Changing an antibody Fv against a bacterial GST N-terminal domain-containing protein

The surface this antibody covers is a patch of loops and neighbouring helix turns on a bacterial GST N-terminal domain-containing protein. A proline and a tyrosine offer rings to pack against, while the nearby loops mix aliphatic side chains with polar and charged ones.

Target sequence: MLDLYILETCPYSIKVMNYFDEHNISYNKKDITKTENLEKLIKLGGERQVPFLHDTDDDTSMYESDDIIEYVKNKK

Starting antibody: VH: EVQLVESGAEVKKPGSSVKVSCKASGYTFKNYSIHWVRQAPGQGLEWMGGIITIFDKAYYAQKFQGRVTITADESTSTAYMELSSLRSEDTAVYYCARSDPRRFGYFDVWGQGTTVTVSS VL: QSALTQPASVSGSLGQSVTISCTGTSSNSGLFNFVSWYQQHPGKAPNLMIYETKRASGVSNRFSGSKSGNTASLTISGLQAEDEADYYCSSLLDQYTRVFGGGTKLTVL

This is the structural model for those sequences.
Amino acid sequence: MLDLYILETCPYSIKVMNYFDEHNISYNKKDITKTENLEKLIKLGGERQVPFLHDTDDDTSMYESDDIIEYVKNKK
Amino acid sequence: EVQLVESGAEVKKPGSSVKVSCKASGYTFKNYSIHWVRQAPGQGLEWMGGIITIFDKAYYAQKFQGRVTITADESTSTAYMELSSLRSEDTAVYYCARSDPRRFGYFDVWGQGTTVTVSS
Amino acid sequence: QSALTQPASVSGSLGQSVTISCTGTSSNSGLFNFVSWYQQHPGKAPNLMIYETKRASGVSNRFSGSKSGNTASLTISGLQAEDEADYYCSSLLDQYTRVFGGGTKLTVL
Repeated sequence: MLDLYILETCPYSIKVMNYFDEHNISYNKKDITKTENLEKLIKLGGERQVPFLHDTDDDTSMYESDDIIEYVKNKK
Repeated sequence: EVQLVESGAEVKKPGSSVKVSCKASGYTFKNYSIHWVRQAPGQGLEWMGGIITIFDKAYYAQKFQGRVTITADESTSTAYMELSSLRSEDTAVYYCARSDPRRFGYFDVWGQGTTVTVSS
Repeated sequence: QSALTQPASVSGSLGQSVTISCTGTSSNSGLFNFVSWYQQHPGKAPNLMIYETKRASGVSNRFSGSKSGNTASLTISGLQAEDEADYYCSSLLDQYTRVFGGGTKLTVL
């Protein structure tokens, strides 16, 4: 399952969410203004930065909107 | 060198409008949001609103909803704040400030401030 | 009133330390993870000092930020005369809205 850590006013977070919505990709939106989501983001990635992806199926995680989009494109 | 340079001081009558400009230089304008913060004489800082410049999408403090319009012109790297229906309590210094939208709500570069005086 | 509460004033002697508090409401406690601190001298624009717990570029290591629960703190050690200024905390109120504390005037004795 794809967990996408976001802030709604971040244009790079919006870019990833638009790509996921346009391609009917299922994901969980993780609002980092909630403490539990922010803490998980930092634990997994080490940086206070969005967007961040955590694929819970294989425990893959990454920053950077373009890398996130490329990862999902290649996941078949 | 990153800079925000605001337009000059304004003297306005009650009921009129003011439009303050904020010209950015030294960085890629569309990568940062621009926010407007005012300070009445002897008072604290008050956030008015901001704009996500790449989408030209503005957000406003509830207090100012309906009276303030924030816009951006990427071709000139300039943000604008227009406040309408001016009253004497709108007398303040108006600052623009930039924020990295990826790194959550701190203002790393500020304009010098624009004094707006509203008097009859 | 602001959602962030600061004392109106604090004072300290040259060479000592002072701490300025910034307290949020419990209804928005998660948003308190995004506190920043600004110094403002009379007639000047605010200047970013601390974001979260990190010093902004060029800021003296005499300034430090910390957070515990709903309270963020700015600590200034080795007080100097030029530290006499107004200090503001700021944070998110929601995903869209920013807020400032009421400000704290620091007097150096």

Residues are numbered sequentially along each chain, without an antibody numbering scheme. Antibody residues are marked heavy or light.

In the starting complex, heavy Ile52, Ile54 and Phe55 of CDR-H2 gather around target Pro11. CDR-H3 reaches from target Pro11 and Tyr12 to the loop that carries target Arg48, Gln49 and Val50. The light chain meets target Leu7 to Thr9, several residues from target Asp31 to Leu38, and target Arg48. All structures and outcomes here come from computer predictions assessed at the interface, and none is measured. Each round alters the running best, which at first is the starting antibody, and is compared with it.

1. The first round pairs two changes, heavy I54F/R102V. Heavy Ile54 in CDR-H2 rests against target Pro11, and heavy Arg102 in CDR-H3 lies against target Tyr12. Predicted affinity is far lower, and the starting antibody remains the running best. The variant cannot be placed reliably on the target, so its contacts are unknown. A phenyl ring may crowd the proline, or valine may be too short to replace arginine, but this round cannot separate the two.

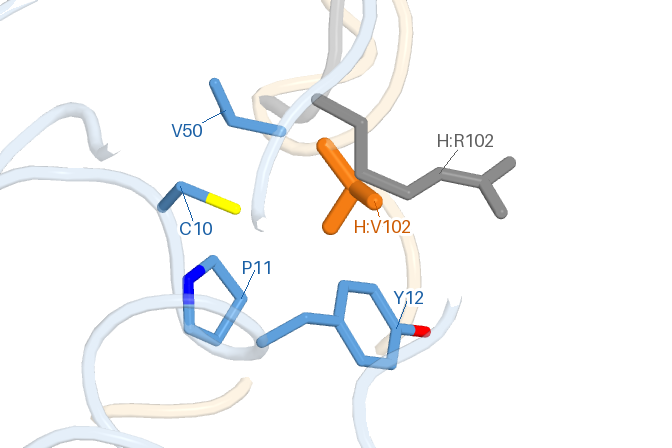
Heavy R102V laid onto the earlier design's pose, with the old side chain in gray, the new one in orange, and target Cys10, Pro11, Tyr12 and Val50 in blue. In every panel, a dashed line is a polar contact in that particular model; the description keeps to bonds found in a majority of the models.

2. Heavy K30R exchanges one positive side chain for another in CDR-H1, where the lysine makes no consistent contact with the target. Predicted affinity is about the same, and the change is not kept. The arginine finds no steady partner either, which probably explains why the swap matters so little.

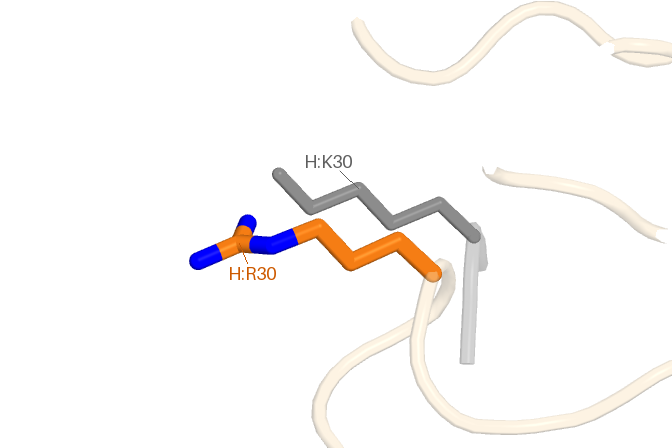
Heavy K30R, with no target residue near enough to be drawn.

3. Heavy R102W puts a broad indole ring in place of the CDR-H3 arginine that lies against target Tyr12. This variant is expected to be a weaker binder, so the arginine stays. No dependable bound arrangement emerges. Although an aromatic ring can pair well with tyrosine, this position may need the flexibility or charge of arginine.

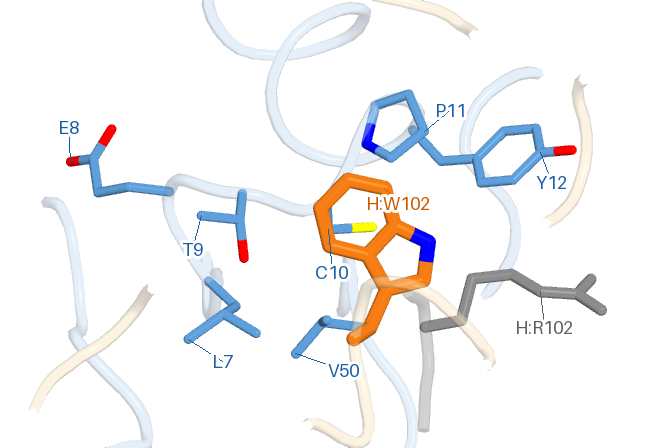
Heavy R102W laid onto the earlier design's pose, beside target Leu7 through Tyr12 and Val50.

4. Light E52D shortens an acidic side chain in CDR-L2, where the glutamate lies against target Arg48 and forms a salt bridge with it. The variant comes out level in the prediction, and glutamate is retained. Aspartate preserves both the packing and the salt bridge, suggesting that either acid can serve. Elsewhere, heavy Arg102 gains a backbone-to-backbone hydrogen bond with target Val50 and a salt bridge with target Glu64, and heavy Arg103 gains a hydrogen bond to target Gln49. The contacts do not explain why these additions bring no advantage.

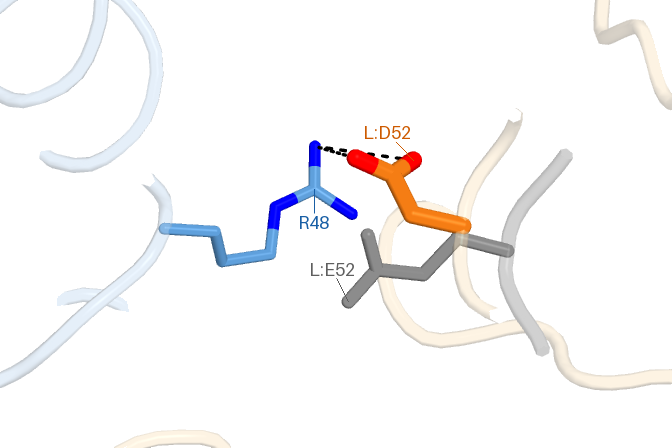
Light E52D beside target Arg48.

5. Heavy F55I trades an aromatic ring in CDR-H2 for a smaller, branched side chain. The phenylalanine sits against target Pro11 and Ile14. Binding is predicted to be essentially unchanged, and the running best stands. Isoleucine only grazes target Ile14, and light Phe34 loses its contact with target Leu38. The packing supplied by the heavy-chain ring seems to contribute little.

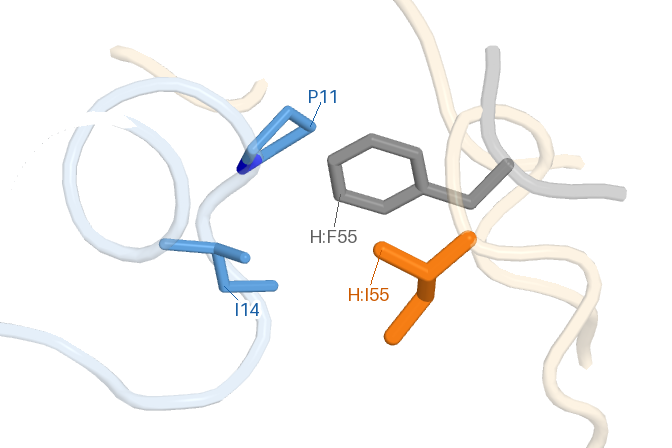
Heavy F55I beside target Pro11 and Ile14.

6. Heavy P101K brings a long, charged side chain to a CDR-H3 position where proline rests against target Pro11. The change is predicted to weaken binding and is dropped. The variant's position on the target is too uncertain to read contacts from. One plausible reason for the loss is that lysine's charge is costly to bury against a nonpolar ring.

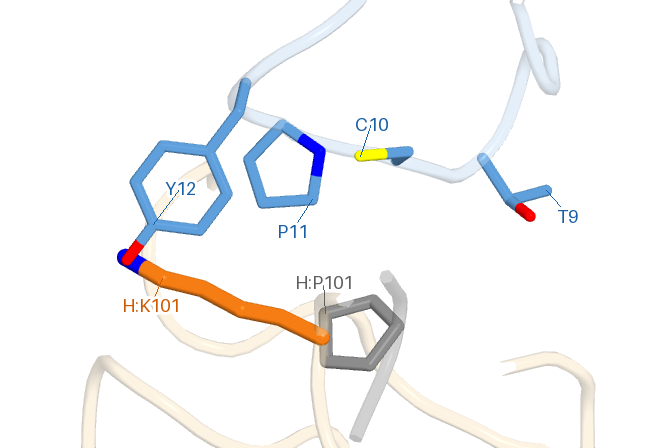
Heavy P101K laid onto the earlier design's pose, near target Thr9, Cys10, Pro11 and Tyr12.

7. Heavy P101V/F104Q alters CDR-H3 in two places. Heavy Pro101 touches target Pro11, while heavy Phe104 lies among target Ile32, Arg48, Gln49 and Val50. Predicted affinity is far higher, and this variant becomes the running best. Heavy Val101 now meets both target Pro11 and Tyr12. Heavy Gln104 rests against target Leu7, hydrogen-bonds to target Thr9 and uses its backbone to bond with target Arg48. The residues between them also engage: heavy Arg102 gains packing against target Gln49 and a backbone-to-backbone hydrogen bond with target Val50, and heavy Arg103 gains a salt bridge with target Glu47. In exchange, light Asn33 loses its backbone bond to target Arg48, light Phe34 its packing with target Leu38, and light Gln95 its packing with target Asp31. CDR-H3 probably settles more closely, with a compact nonpolar group at the rings and an amide at the threonine, but neither change can be credited alone.

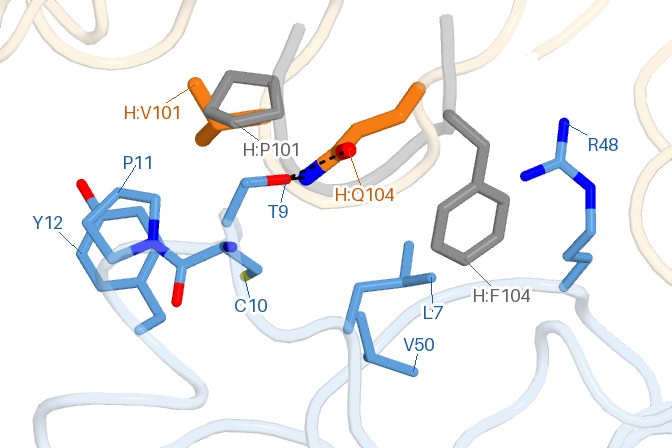
Heavy P101V/F104Q among target Leu7, Thr9, Pro11, Tyr12, Arg48 and Val50.

8. This round combines heavy Q104H with light G30S. Heavy Gln104 contacts target Leu7, Thr9 and Arg48, whereas light Gly30 in CDR-L1 just brushes target Thr33 and Thr35. The pair comes out far behind in the prediction, and neither change is carried forward. Histidine keeps the contacts with target Leu7 and Arg48 but lacks the hydrogen bond to target Thr9, while serine adds one to target Thr35. Heavy Arg102 also slips off target Gln49, heavy Arg103 loses a hydrogen bond to the backbone of target Arg48, and light Leu31 leaves target Thr33. The stiffer histidine may be unable to match glutamine's bonding geometry, or serine may distort CDR-L1.

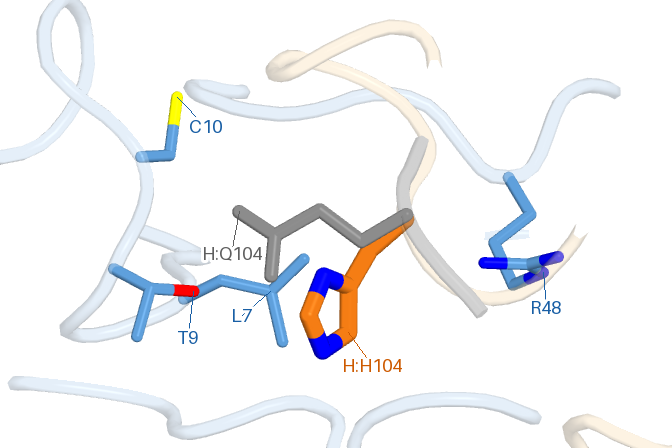
Heavy Q104H beside target Leu7, Thr9, Cys10 and Arg48.

9. Heavy R102Y/Q104R moves a positive charge along CDR-H3 and adds a ring. Heavy Arg102 lies against target Tyr12 and Gln49 and pairs its backbone with that of target Val50, while heavy Gln104 meets target Leu7, Thr9 and Arg48. The result is a much poorer predicted binder and is set aside. With no trustworthy placement, the cause is uncertain. Tyrosine may share the difficulty of tryptophan in round 3, and arginine may be too long for the space glutamine occupies.

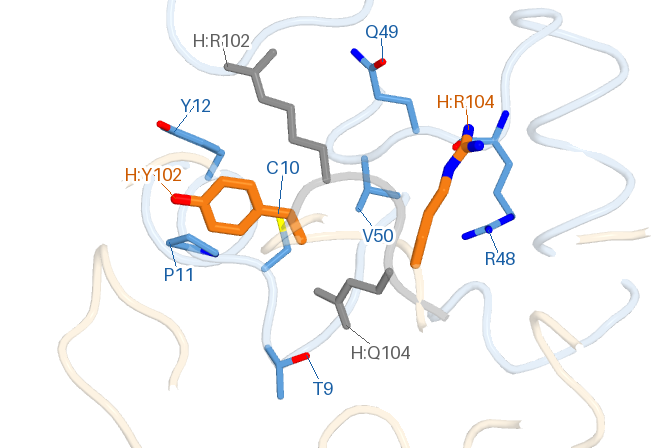
Heavy R102Y/Q104R laid onto the earlier design's pose, near target Thr9 to Tyr12 and Arg48 to Val50.

10. Light L31V shortens a CDR-L1 side chain that leans on target Thr33. Predicted affinity is much lower, so leucine stays. Valine still reaches target Thr33, but light Gln95 in CDR-L3 loses its hydrogen bond to the backbone of target Glu8. Valine branches closer to the backbone and may unsettle the neighbouring loops, although the contacts alone hardly account for so large an effect.

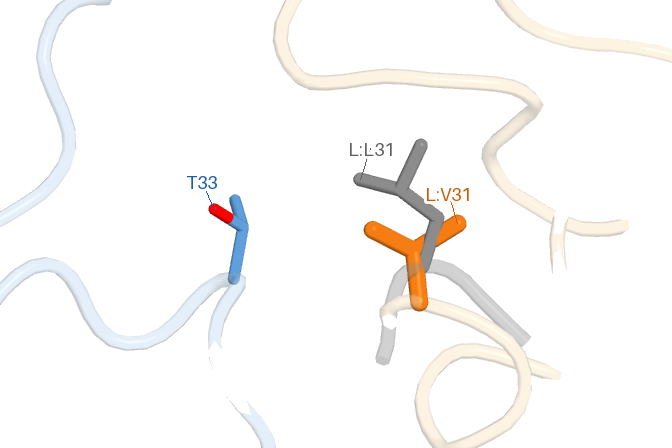
Light L31V beside target Thr33.

11. Heavy Y59L replaces a CDR-H2 tyrosine that, in the running best, only skims target Thr9. The change is predicted to strengthen binding and joins the running best. Leucine makes no lasting contact with the target, so the contacts offer no explanation. Removing a bulky ring from the rim may let nearby residues sit more comfortably.

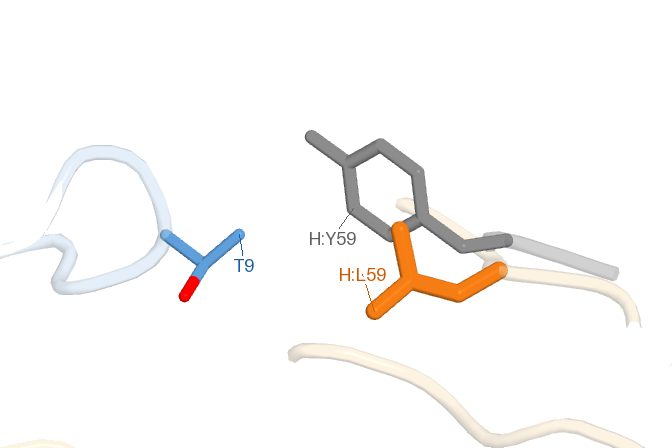
Heavy Y59L near target Thr9.

12. Heavy R102Y is now paired with light N33R. Heavy Arg102 has its contacts with target Tyr12, Gln49 and Val50, along with a salt bridge to target Glu64. Light Asn33 in CDR-L1 hydrogen-bonds to target Thr35 and touches target Leu38. The variant is expected to be a far weaker binder, and both changes are discarded. No clear binding arrangement is predicted. Tyrosine cannot form the salt bridge, and a long arginine may fit badly where asparagine sat, so either change could be responsible.

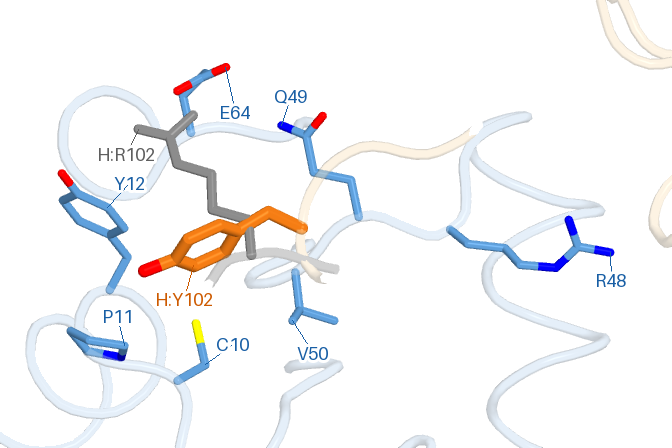
Heavy R102Y among target Pro11, Tyr12, Gln49, Val50 and Glu64.

13. Heavy N31D turns an amide in CDR-H1 into an acid of nearly the same shape. In the running best, the asparagine hydrogen-bonds to target Tyr12. The variant comes out ahead in the prediction and becomes the running best. Aspartate keeps that bond, while heavy Arg103 gives up its hydrogen bond to the backbone of target Arg48. A carboxylate is a good acceptor for a tyrosine hydroxyl, which may explain a gain that involves no new contact.

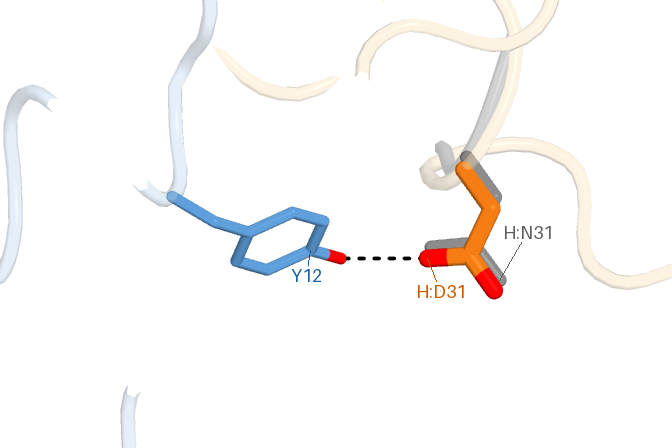
Heavy N31D beside target Tyr12.

14. Heavy F55T places a small polar side chain where the CDR-H2 phenylalanine covers target Pro11 and Ile14. Predicted affinity hardly moves, and phenylalanine is kept. Threonine makes only glancing contact with target Pro11. Together with round 5, this suggests that the ring is dispensable despite its visible packing.

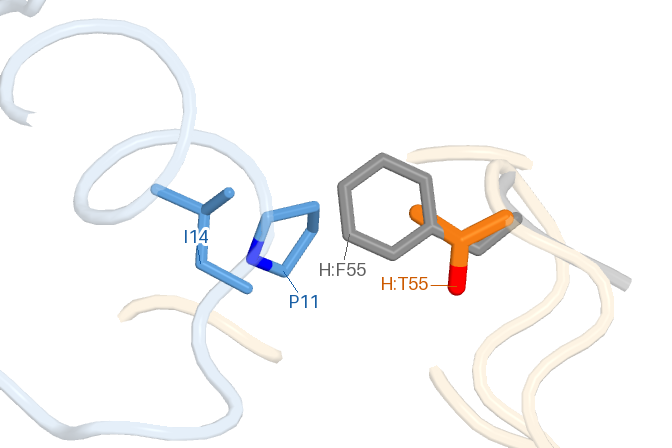
Heavy F55T beside target Pro11 and Ile14.

15. Heavy R103P introduces a proline into CDR-H3. The arginine it replaces forms a salt bridge with target Glu47, bonds through its backbone to target Arg48, and both touches and hydrogen-bonds to target Gln49. The change is predicted to weaken binding greatly and is not adopted. The modelled complex is too uncertain to show new contacts. Proline has no charge or hydrogen-bond donor and restricts the backbone, so it probably costs both the polar contacts and the shape of the loop.

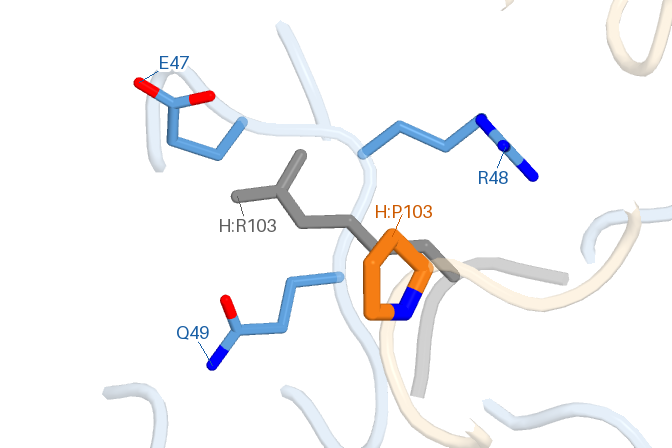
Heavy R103P beside target Glu47, Arg48 and Gln49.

The best design overall is the one from round 13, which carries heavy N31D/Y59L/P101V/F104Q and an unchanged light chain. Its predicted affinity is far higher than that of the starting antibody, and its interface is modelled with confidence.

Final antibody: VH: EVQLVESGAEVKKPGSSVKVSCKASGYTFKDYSIHWVRQAPGQGLEWMGGIITIFDKALYAQKFQGRVTITADESTSTAYMELSSLRSEDTAVYYCARSDVRRQGYFDVWGQGTTVTVSS VL: QSALTQPASVSGSLGQSVTISCTGTSSNSGLFNFVSWYQQHPGKAPNLMIYETKRASGVSNRFSGSKSGNTASLTISGLQAEDEADYYCSSLLDQYTRVFGGGTKLTVL

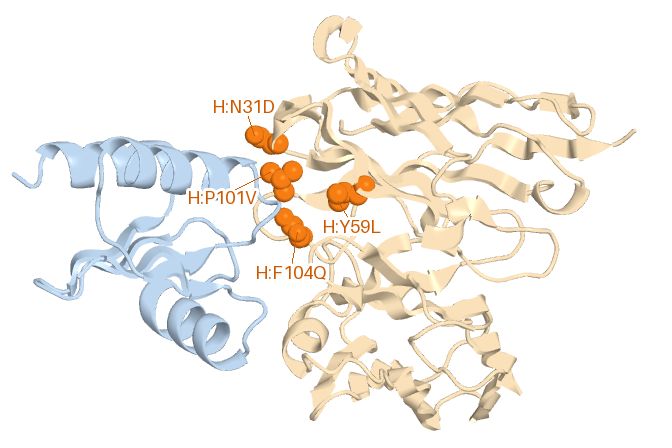
The whole final complex, with the target in pale blue, the antibody in pale orange and the side chains that differ from the start as orange spheres.

Against this target, the predictions favor an interface carried by heavy positions 101 to 104. A compact nonpolar side chain at heavy 101 covers target Pro11 and Tyr12, and a flexible amide at heavy 104 bonds to target Thr9, though the evidence supports valine and glutamine only as a pair. Between them, arginine is favored at both heavy 102 and 103, where the side chains reach target Glu64 and Glu47 and the backbone bonds to target Val50 and Arg48.

Around this core, the predictions favor an acid at heavy 31 facing target Tyr12, leucine over tyrosine at heavy 59, and leucine at light 31 against target Thr33. Either acid at light 52 pairs with target Arg48, and heavy 55 tolerates smaller side chains. Heavy Ile52 and Ile54 and light Phe34 and Tyr96 supply packing, while light Asn33 and Gln95 supply hydrogen bonds, but no round isolates their contributions.

The changes to avoid, on these predictions, are lysine at heavy 101, tryptophan at heavy 102, proline at heavy 103 and valine at light 31. Valine or tyrosine at heavy 102, histidine or arginine at heavy 104, phenylalanine at heavy 54, serine at light 30 and arginine at light 33 also call for caution, although each falls behind only in combination with another change.